# Mutating a nanobody against a thioesterase domain-containing protein

The target was a thioesterase domain-containing protein from Alphaproteobacteria.

Target sequence: MTELSVTHPVVTRVAPAELGGPGAPLAEHCSAVAIAALREAVGAGFRMTSLALDVASHPLEDADVELTARIDKRARSIVFASVEARSGMRMVFSAQGLFSAASS

Starting nanobody, numbered sequentially: QVQLQESGGGLVQAGGSLRLSCAGSGRLDGLDALAWFRQAPGKEREFVSSIFRIGGSTVYRDSVKGRFTIARDNAANAVYLQMNSLKPEDTAVYYCAADDDALNREYWGQGTQVTVSS

A model of the two together, with the target as the first chain:
Amino acid sequence: MTELSVTHPVVTRVAPAELGGPGAPLAEHCSAVAIAALREAVGAGFRMTSLALDVASHPLEDADVELTARIDKRARSIVFASVEARSGMRMVFSAQGLFSAASS
Amino acid sequence: QVQLQESGGGLVQAGGSLRLSCAGSGRLDGLDALAWFRQAPGKEREFVSSIFRIGGSTVYRDSVKGRFTIARDNAANAVYLQMNSLKPEDTAVYYCAADDDALNREYWGQGTQVTVSS
């Protein structure tokens, strides 16, 4: 049985302003941050083909936002990845991306 | 379901230290985040620090960085806030809080008073 690698989460931080703070996060800011985090986690050789993004209405705290990105599944031609962002203790956005191998 | 209870508050001189503890009636190590918040009279509750289940990373309000340390002890089923170099502006009721995404629930303690005299 071939086991796909279990990845350790990649943890990064962004300032509240990068999500449109202070105040509630903004979807266009969160999407840009999510895409960047997902692409970094997936690495070269793959192209994003779909993105699902959920953005909460909770105000951002006066502190760095914790991003946790992980590979949910890595197959030969497809990668599923996710990222969650937490401000204080609350999740303020989550995103899931589907990546396909670049054609030769 | 988890019930949280804070302890360790009290009166301390400026420059002093206190360690707050938060115990849970259920397991804390499965919760997505554990956090400390505080509220001074007449002010909104504000975030102080958090520790995350995945990665074990910590985040701090800028005004407490370098002075406060959050730590989790899974064997004791507790989370702590070590507060050093205390200032009068740190005077507040401190609340332990937790987030459980799976159950879409937040848990909050009753609070413990910290008073820093000048």
């Amino acid at each position: 049985m071939t086991e796909l690698s279990v990845t350790h989460p990649v943890v990064t931080r962004v300032a509240p302003a990068e999500l449109g703070g202070p105040g509630a996060p903004l979807a266009e800011h969160c999407s840009a941050v999510a895409i960047a985090a997902l692409r970094e986690a997936v690495g070269a050789g793959f192209r994003m083909t779909s993105l699902a993004l959920d953005v909460a209405s909770h105000p951002l705290e006066d502190a760095d936002v914790e991003l946790t990105a992980r590979i949910d599944k890595r197959a030969r031609s497809i990668v599923f990845a996710s990222v969650e962002a937490r401000s204080g203790m609350r999740m303020v956005f989550s995103a899931q991306g589907l990546f396909s191998a670049a054609s030769s | 379901q988890v019930q949280l209870q804070e302890s360790g508050g009290g009166l301390v001189q400026a420059g002093g230290s206190l360690r707050l503890s938060c115990a849970g009636s259920g397991r804390l190590d499965g919760l997505d985040a554990l956090a400390w918040f505080r509220q001074a009279p007449g002010k909104e509750r504000e975030f102080v620090s958090s520790i995350f289940r995945i990665g074990g990373s910590t985040v701090y309000r800028d005004s407490v960085k370098g002075r406060f340390t959050i730590a989790r002890d899974n064997a004791a089923n507790a989370v702590y806030l070590q507060m050093n170099s205390l200032k009068p502006e740190d005077t507040a009721v401190y609340y332990c809080a937790a987030d459980d995404d799976a159950l879409n629930r937040e848990y909050w303690g009753q609070g413990t008073q910290v008073t820093v005299s000048s």

All structures and outcomes here come from computed predictions, not from measurements.

## Ser50Asn, Phe52Met and Gly55Tyr

In the binder's CDR2, Ser50 hydrogen-bonded to the backbone of target Gly88, Phe52 lay against target Glu66 and Arg86, and Gly55 had no lasting contact. In short, predicted binding was far worse than that of the parent sequence, the best design so far. No reliable complex emerged, so the cause could not be isolated.

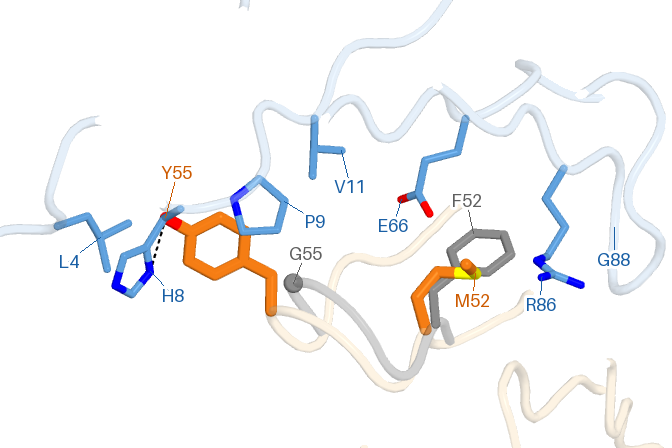
Phe52Met and Gly55Tyr near target Pro9, Glu66 and Arg86, with old side chains gray, new ones orange and target residues blue. In every panel, a dashed line is a polar contact in that particular model; the text goes by what most predictions agree on, which may be fewer bonds.

## Val59Leu and Asp101Glu

Val59 in CDR2 grazed target Arg13, Ala63 and Asp64, while Asp101 in CDR3 formed a salt bridge with target Arg86 near the like-charged Glu84. This candidate showed essentially unchanged predicted binding, and the parent stayed. Leu59 reached target Arg13 and Glu66, and Glu101 kept the bridge, but binder Asp99 lost its own bridge to Arg86. Gains and losses may have cancelled.

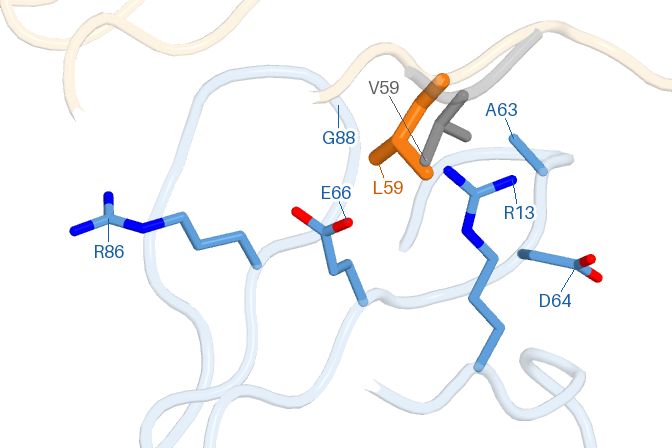
Val59Leu near target Arg13, Asp64 and Glu66.

## Ala35Leu and Phe52Leu

Ala35 in CDR1 touched target Met89, and Phe52 met target Glu66 and Arg86. The candidate's predicted binding fell far below the parent's. Its placement was uncertain, though leucine at 35 may have crowded Met89.

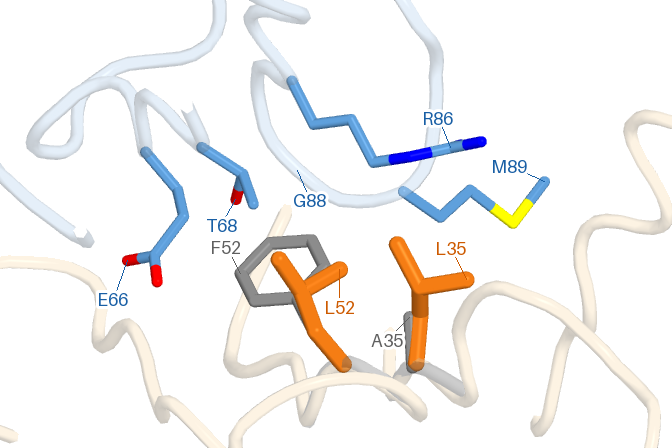
Phe52Leu and Ala35Leu overlaid on the parent pose, near target Glu66, Arg86 and Met89.

## Ala33Val, Phe52Thr and Ser57Pro

Ala33 in CDR1 contacted target Met89, Phe52 covered target Glu66 and Arg86, and Ser57 in CDR2 hydrogen-bonded to that glutamate. At first pass, these mutations seemed to hurt predicted binding badly. No dependable pose was found. Proline removed a hydrogen-bonding hydroxyl and threonine offered less surface than phenylalanine, either of which could have mattered.

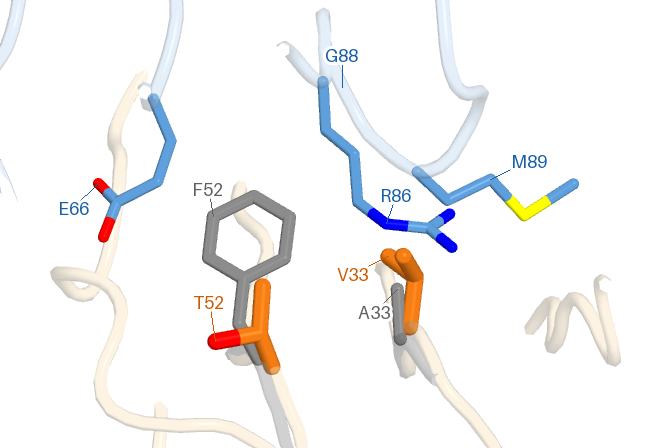
Phe52Thr and Ala33Val overlaid on the parent pose, near target Glu66, Arg86 and Met89.

## Ser50Glu, Phe52Trp and Asp101Ser

Ser50 bonded to the backbone of target Gly88, while Phe52 and Asp101 both engaged target Arg86. The prediction, summed up, was much worse. The complex was unresolved, but placing a charge beside the target backbone, enlarging the ring and removing a salt-bridging acid were all plausible costs.

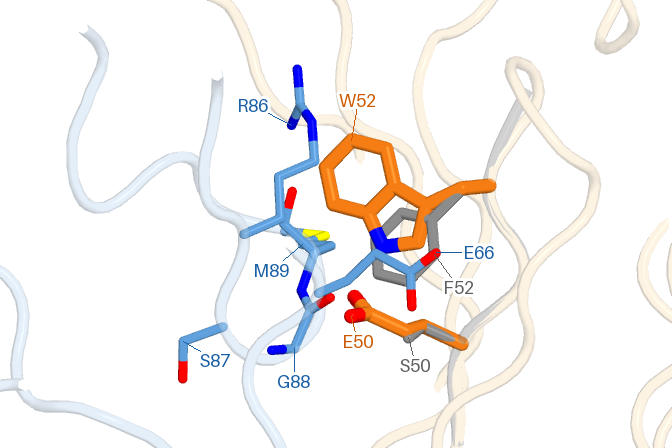
Phe52Trp and Ser50Glu overlaid on the parent pose, near target Glu66, Arg86 and Gly88.

## Asp32Trp and Asp99Trp

Asp32 in CDR1 rested on target Arg86, and Asp99 in CDR3 paired with that arginine and touched target Met89. The candidate showed sharply reduced predicted binding and no credible docking. Two bulky rings probably suited this positively charged patch less than the small acids had.

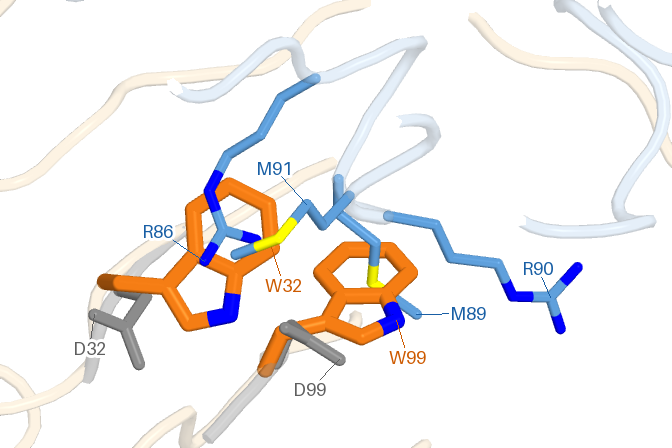
Asp32Trp and Asp99Trp overlaid on the parent pose, near target Arg86, Met89 and Arg90.

## Ala33Trp, Ile54Met and Val59Glu

Ala33 sat against target Met89, Ile54 in CDR2 against target Pro9, and Val59 at the edge of target Arg13, Ala63 and Asp64. The candidate was predicted to underperform the parent by a wide margin. Without a trustworthy structure, crowding by Trp33 and repulsion between Glu59 and target Asp64 remained guesses.

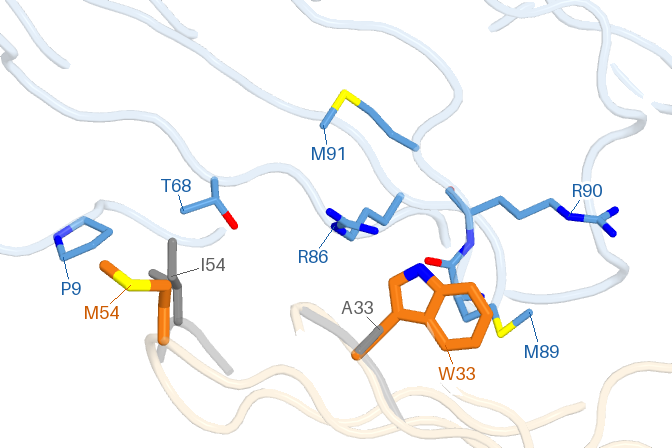
Ile54Met and Ala33Trp overlaid on the parent pose, near target Pro9, Arg86 and Met89.

## Gly55Tyr and Ala98Tyr

Gly55 had no steady partner, and Ala98 in CDR3 only brushed target Met89. This pair appeared to help predicted binding, and the candidate became the parent sequence.

Tyr55 settled against target Pro9 and Thr68, whereas Tyr98 remained marginal. The pose also shifted: binder Phe52 left target Glu66 and gained Ser87, Met89 and Arg90, binder Ala97 left Met89, and binder Asp99 exchanged its bridge to Arg86 for one to Arg90. Aromatic rings stack well on proline, making Tyr55 a plausible contributor, although the mutations were not separated.

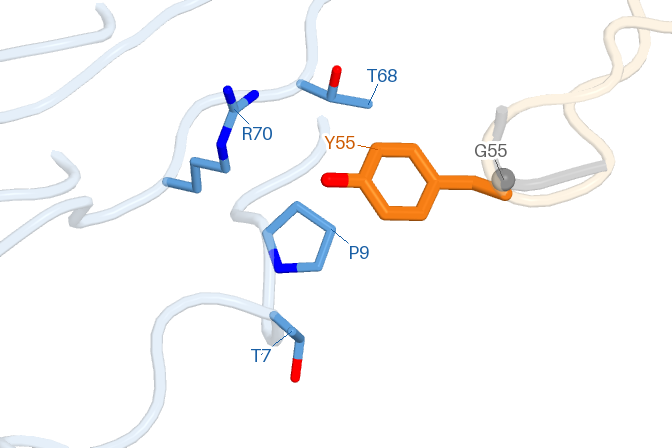
Gly55Tyr near target Pro9 and Thr68, with the old binder overlaid on the new pose.

## Ala33Val and Asp99Asn

Ala33 touched target Met89, while Asp99 lay against target Met89 and Arg90 and formed a salt bridge with the latter. In a word, predicted binding was better, and both mutations were carried forward.

Val33 stayed on Met89, and Asn99 kept both contacts without the charge. Binder Asp32 gained a bridge to target Arg86, Tyr55 bonded to the target's Pro9 backbone, and Phe52 returned to target Glu66, although Ser50 lost its hydrogen bond. A slightly larger hydrophobic group and a neutral amide may together have seated the loops better.

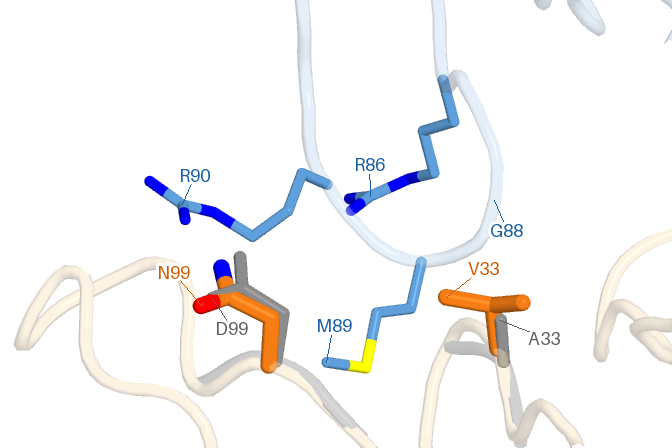
Asp99Asn and Ala33Val near target Arg86, Met89 and Arg90, with the old binder overlaid on the new pose.

## Ser50Asn, Ile54Val and Gly56Asp

Within CDR2, Ser50 now scarcely reached target Gly88, Ile54 touched target Pro9, and Gly56 had no stable contact. The candidate showed improved predicted binding and became the parent sequence.

Asn50 restored the hydrogen bond to the Gly88 backbone, probably because its amide reached farther than serine's hydroxyl. Val54 fitted against target Pro9 and Thr68, while Asp56 found no partner. No single mutation could be credited.

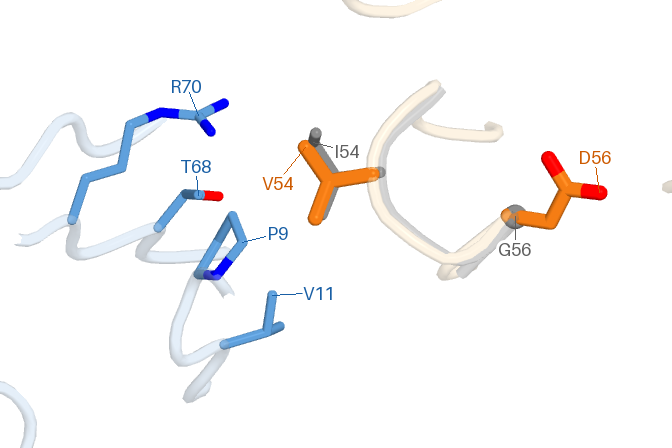
Ile54Val and Gly56Asp near target Pro9, Thr68 and Arg70.

## Phe52Leu, Tyr98Trp and Asp101Glu

Phe52 spanned target Glu66 and Arg86, Tyr98 skimmed target Met89, and Asp101 paired with Arg86. Predicted binding trailed the parent's by a long way. Leu52 kept only Glu66, Trp98 stayed peripheral, and Glu101 held its bridge but approached the negative target Glu84. Binder Asn99, Asn104 and Glu106 all lost contacts with target Arg90, suggesting that a disturbed CDR3 outweighed some new CDR2 contacts.

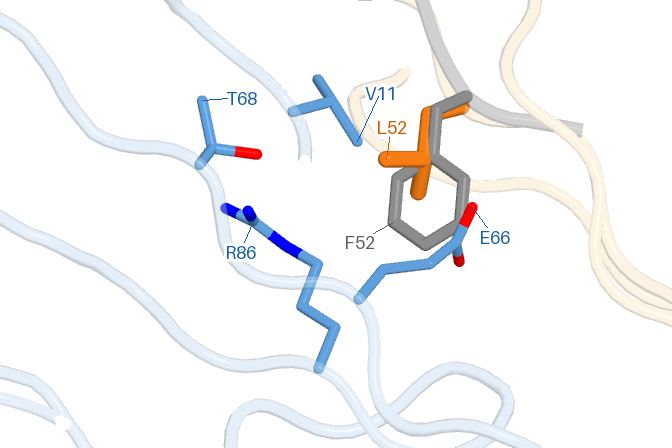
Phe52Leu near target Glu66 and Arg86.

## Asn50Phe, Phe52Trp and Tyr55Trp

Asn50 bonded to target Gly88, Phe52 met target Glu66 and Arg86, and Tyr55 bonded to target Pro9 while covering it and Val11. These mutations looked very damaging to predicted binding. No convincing pose remained, perhaps because CDR2 had lost two hydrogen-bonding groups while gaining bulk at three positions.

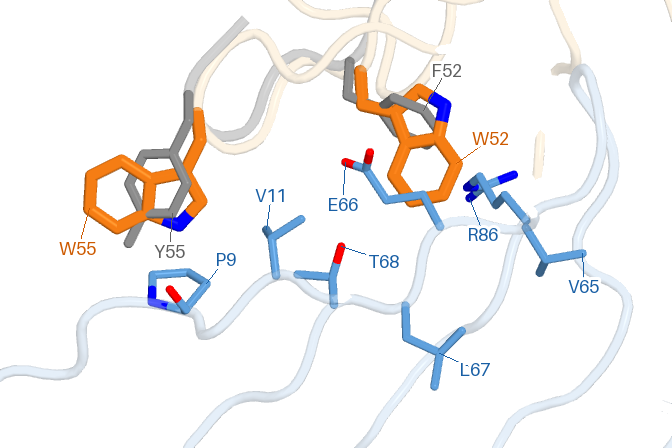
Tyr55Trp and Phe52Trp overlaid on the parent pose, near target Pro9, Val11 and Glu66.

## Val33Leu and Thr58Asn

Val33 nestled against target Arg86 and Met89, and Thr58 in CDR2 hydrogen-bonded through its backbone to target Arg13. The predicted verdict was far worse, with no reliable placement. Asparagine could in principle keep a backbone bond, so overfilling at position 33 was a reasonable, unproven suspect.

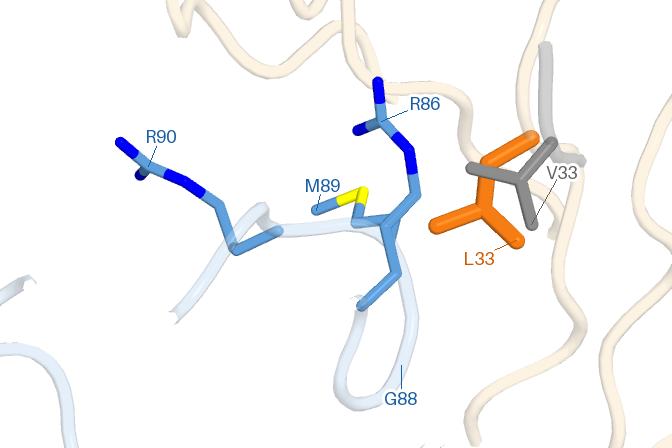
Val33Leu overlaid on the parent pose, near target Arg86 and Met89.

## Ser57Met and Ala97Val

Ser57 hydrogen-bonded to target Arg13 and Glu66, and Ala97 in CDR3 touched target Met89. The candidate showed greatly reduced predicted binding. Met57 made no lasting contact, while Val97 stayed on Met89. Binder Asp32 lost its salt bridge, and Val54 and Asn99 each lost a contact. Removing a hydroxyl that served two charged partners probably contributed.

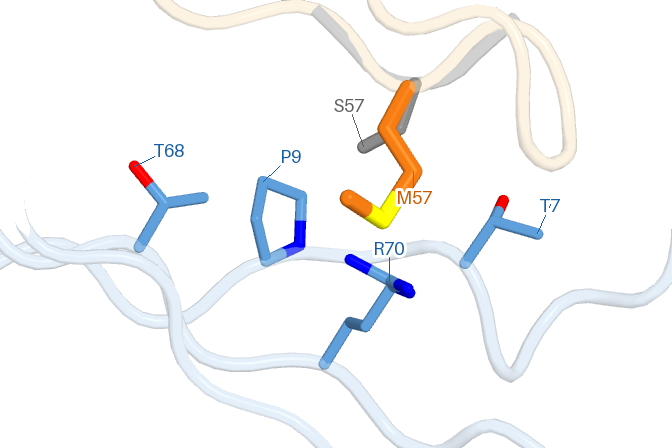
Ser57Met with target Pro9, Thr68 and Arg70, the old binder overlaid on the new pose.

## Phe52Arg and Asn104Tyr

Phe52 lay across target Glu66 and Arg86, and Asn104 in CDR3 hydrogen-bonded to target Arg90. The candidate was predicted to underperform the parent. Arg52 formed a salt bridge with Glu66 but brought positive charge beside Arg86. Tyr104 found no partner, and binder Asn99 and Glu106 also lost packing against Arg90. Repulsion and lost contacts likely exceeded the bridge's value.

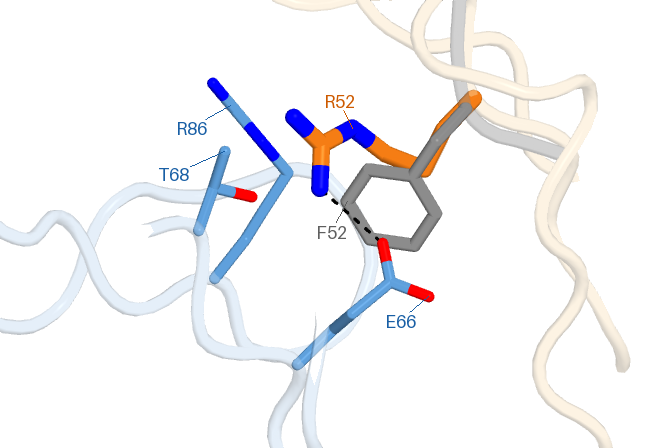
Phe52Arg near target Glu66 and Arg86.

## Phe52Arg and Val54Thr

Here the Phe52 mutation, at the same target charge pair, accompanied one at Val54, which touched target Pro9 and Thr68. The combination seemed to hurt predicted binding. Arg52 again faced both attraction and repulsion, and the more polar Thr54 only grazed target Val11. Both arginine candidates suggested that a neutral residue better suited a site between opposite charges.

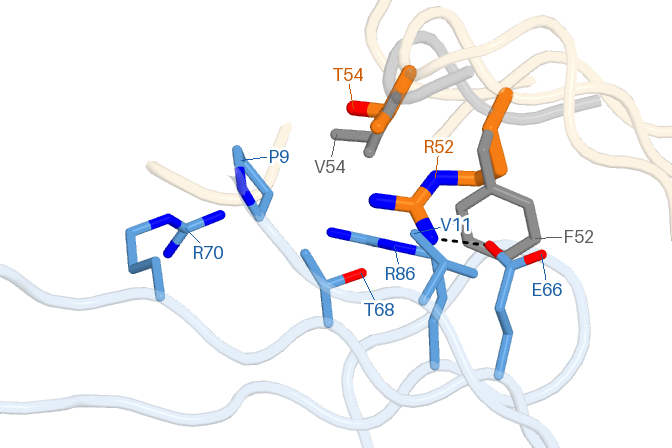
Phe52Arg and Val54Thr near target Pro9, Glu66, Thr68 and Arg86.

## Phe52Leu and Tyr55Gly

Phe52 contacted target Glu66 and Arg86, and Tyr55 covered target Pro9 and Val11. In a word, the prediction was neutral, and the parent stayed. Leu52 lost Arg86 and Gly55 had no steady contact, but binder Val54 and Ser57 gained target Val11, and Asn50 bonded to Glu66. This rearrangement may have compensated, suggesting that neither ring was indispensable.

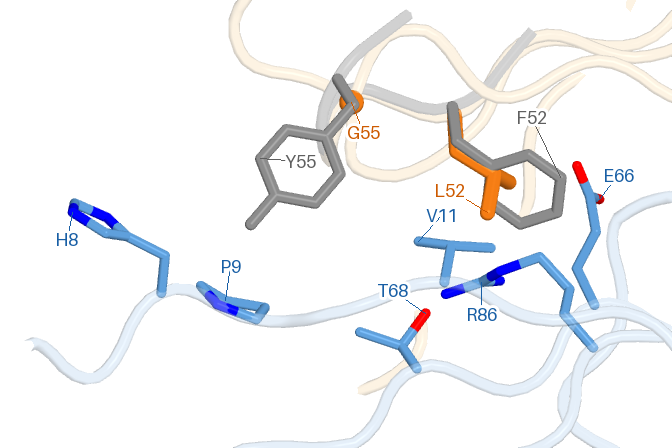
Phe52Leu and Tyr55Gly near target Pro9, Val11, Glu66 and Arg86.

## Ala97Asp and Asp101Pro

Ala97 rested on target Met89, and Asp101 paired with target Arg86. The candidate showed much weaker predicted binding and no dependable complex. A charge against methionine, a missing salt bridge and a stiffened CDR3 could each have contributed.

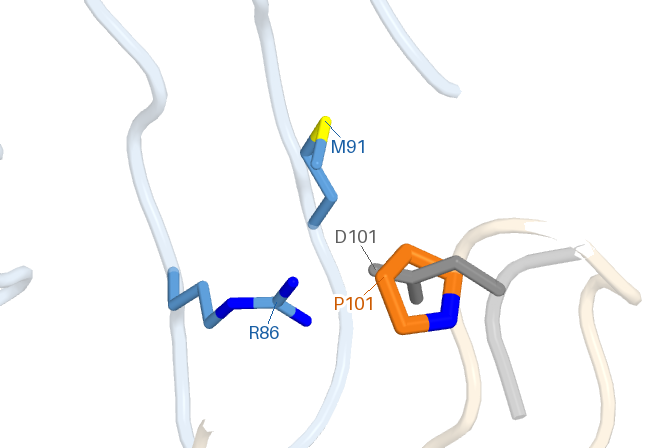
Asp101Pro overlaid on the parent pose, near target Arg86 and Met91.

## Val33Gly, Tyr55Asp and Tyr98Arg

Val33 touched target Arg86 and Met89, Tyr55 engaged target Pro9 and Val11, and Tyr98 hardly reached Met89. Predicted binding fell far short of the parent's, and the pose was undetermined. Glycine may have left a cavity, while aspartate put charge beside a nonpolar patch.

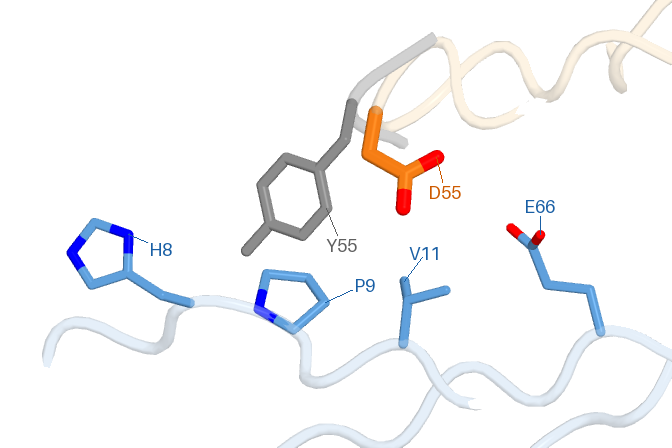
Tyr55Asp overlaid on the parent pose, near target Pro9 and Val11.

## The resulting design

The best design carried Ala33Val, Ser50Asn, Ile54Val, Gly55Tyr, Gly56Asp, Ala98Tyr and Asp99Asn. It had a confidently modelled interface and was predicted to bind far better than the starting nanobody.

Final sequence: QVQLQESGGGLVQAGGSLRLSCAGSGRLDGLDVLAWFRQAPGKEREFVSNIFRVYDSTVYRDSVKGRFTIARDNAANAVYLQMNSLKPEDTAVYYCAYNDDALNREYWGQGTQVTVSS

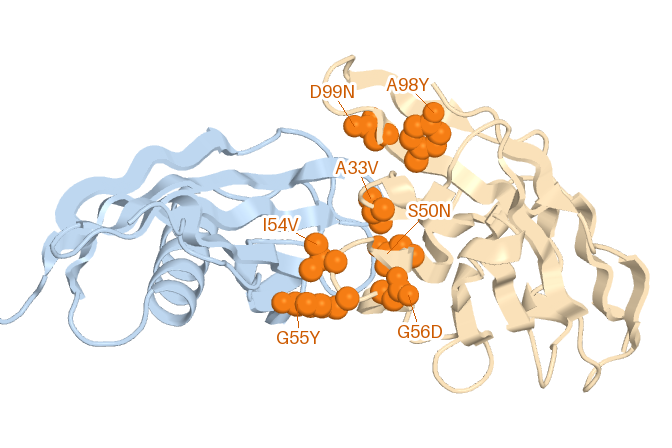
The whole final complex, with the target pale blue, the binder pale orange and mutated side chains as orange spheres.

## What the predictions favored

The predictions favored a close, largely nonpolar fit around target Met89, supplied by binder Val33 and Ala97 with framework Phe37 and Trp108. Framework Phe47 covered target Glu61, Ala63 and Gly88, and Arg61 paired with target Asp62. Target Arg86 was matched by binder acids at 32 and 101, and target Arg90 by Glu106 and the neutral amides Asn99 and Asn104.

In CDR2, the preferred design used compact hydrogen-bonding residues: Asn50 for the target's Gly88 backbone and Ser57 for target Arg13 and Glu66. Position 52 suited a neutral, hydrophobic side chain, and Val54 and Tyr55 covered the target's Pro9 patch, although Leu52 with Gly55 did about as well.

Choices to avoid included arginine at 52, residues larger than valine at 33, added bulk or charge around target Met89, and loss of the Ser57 hydroxyl or the contacts with target Arg90. Because every candidate combined mutations, these preferences remained inferences.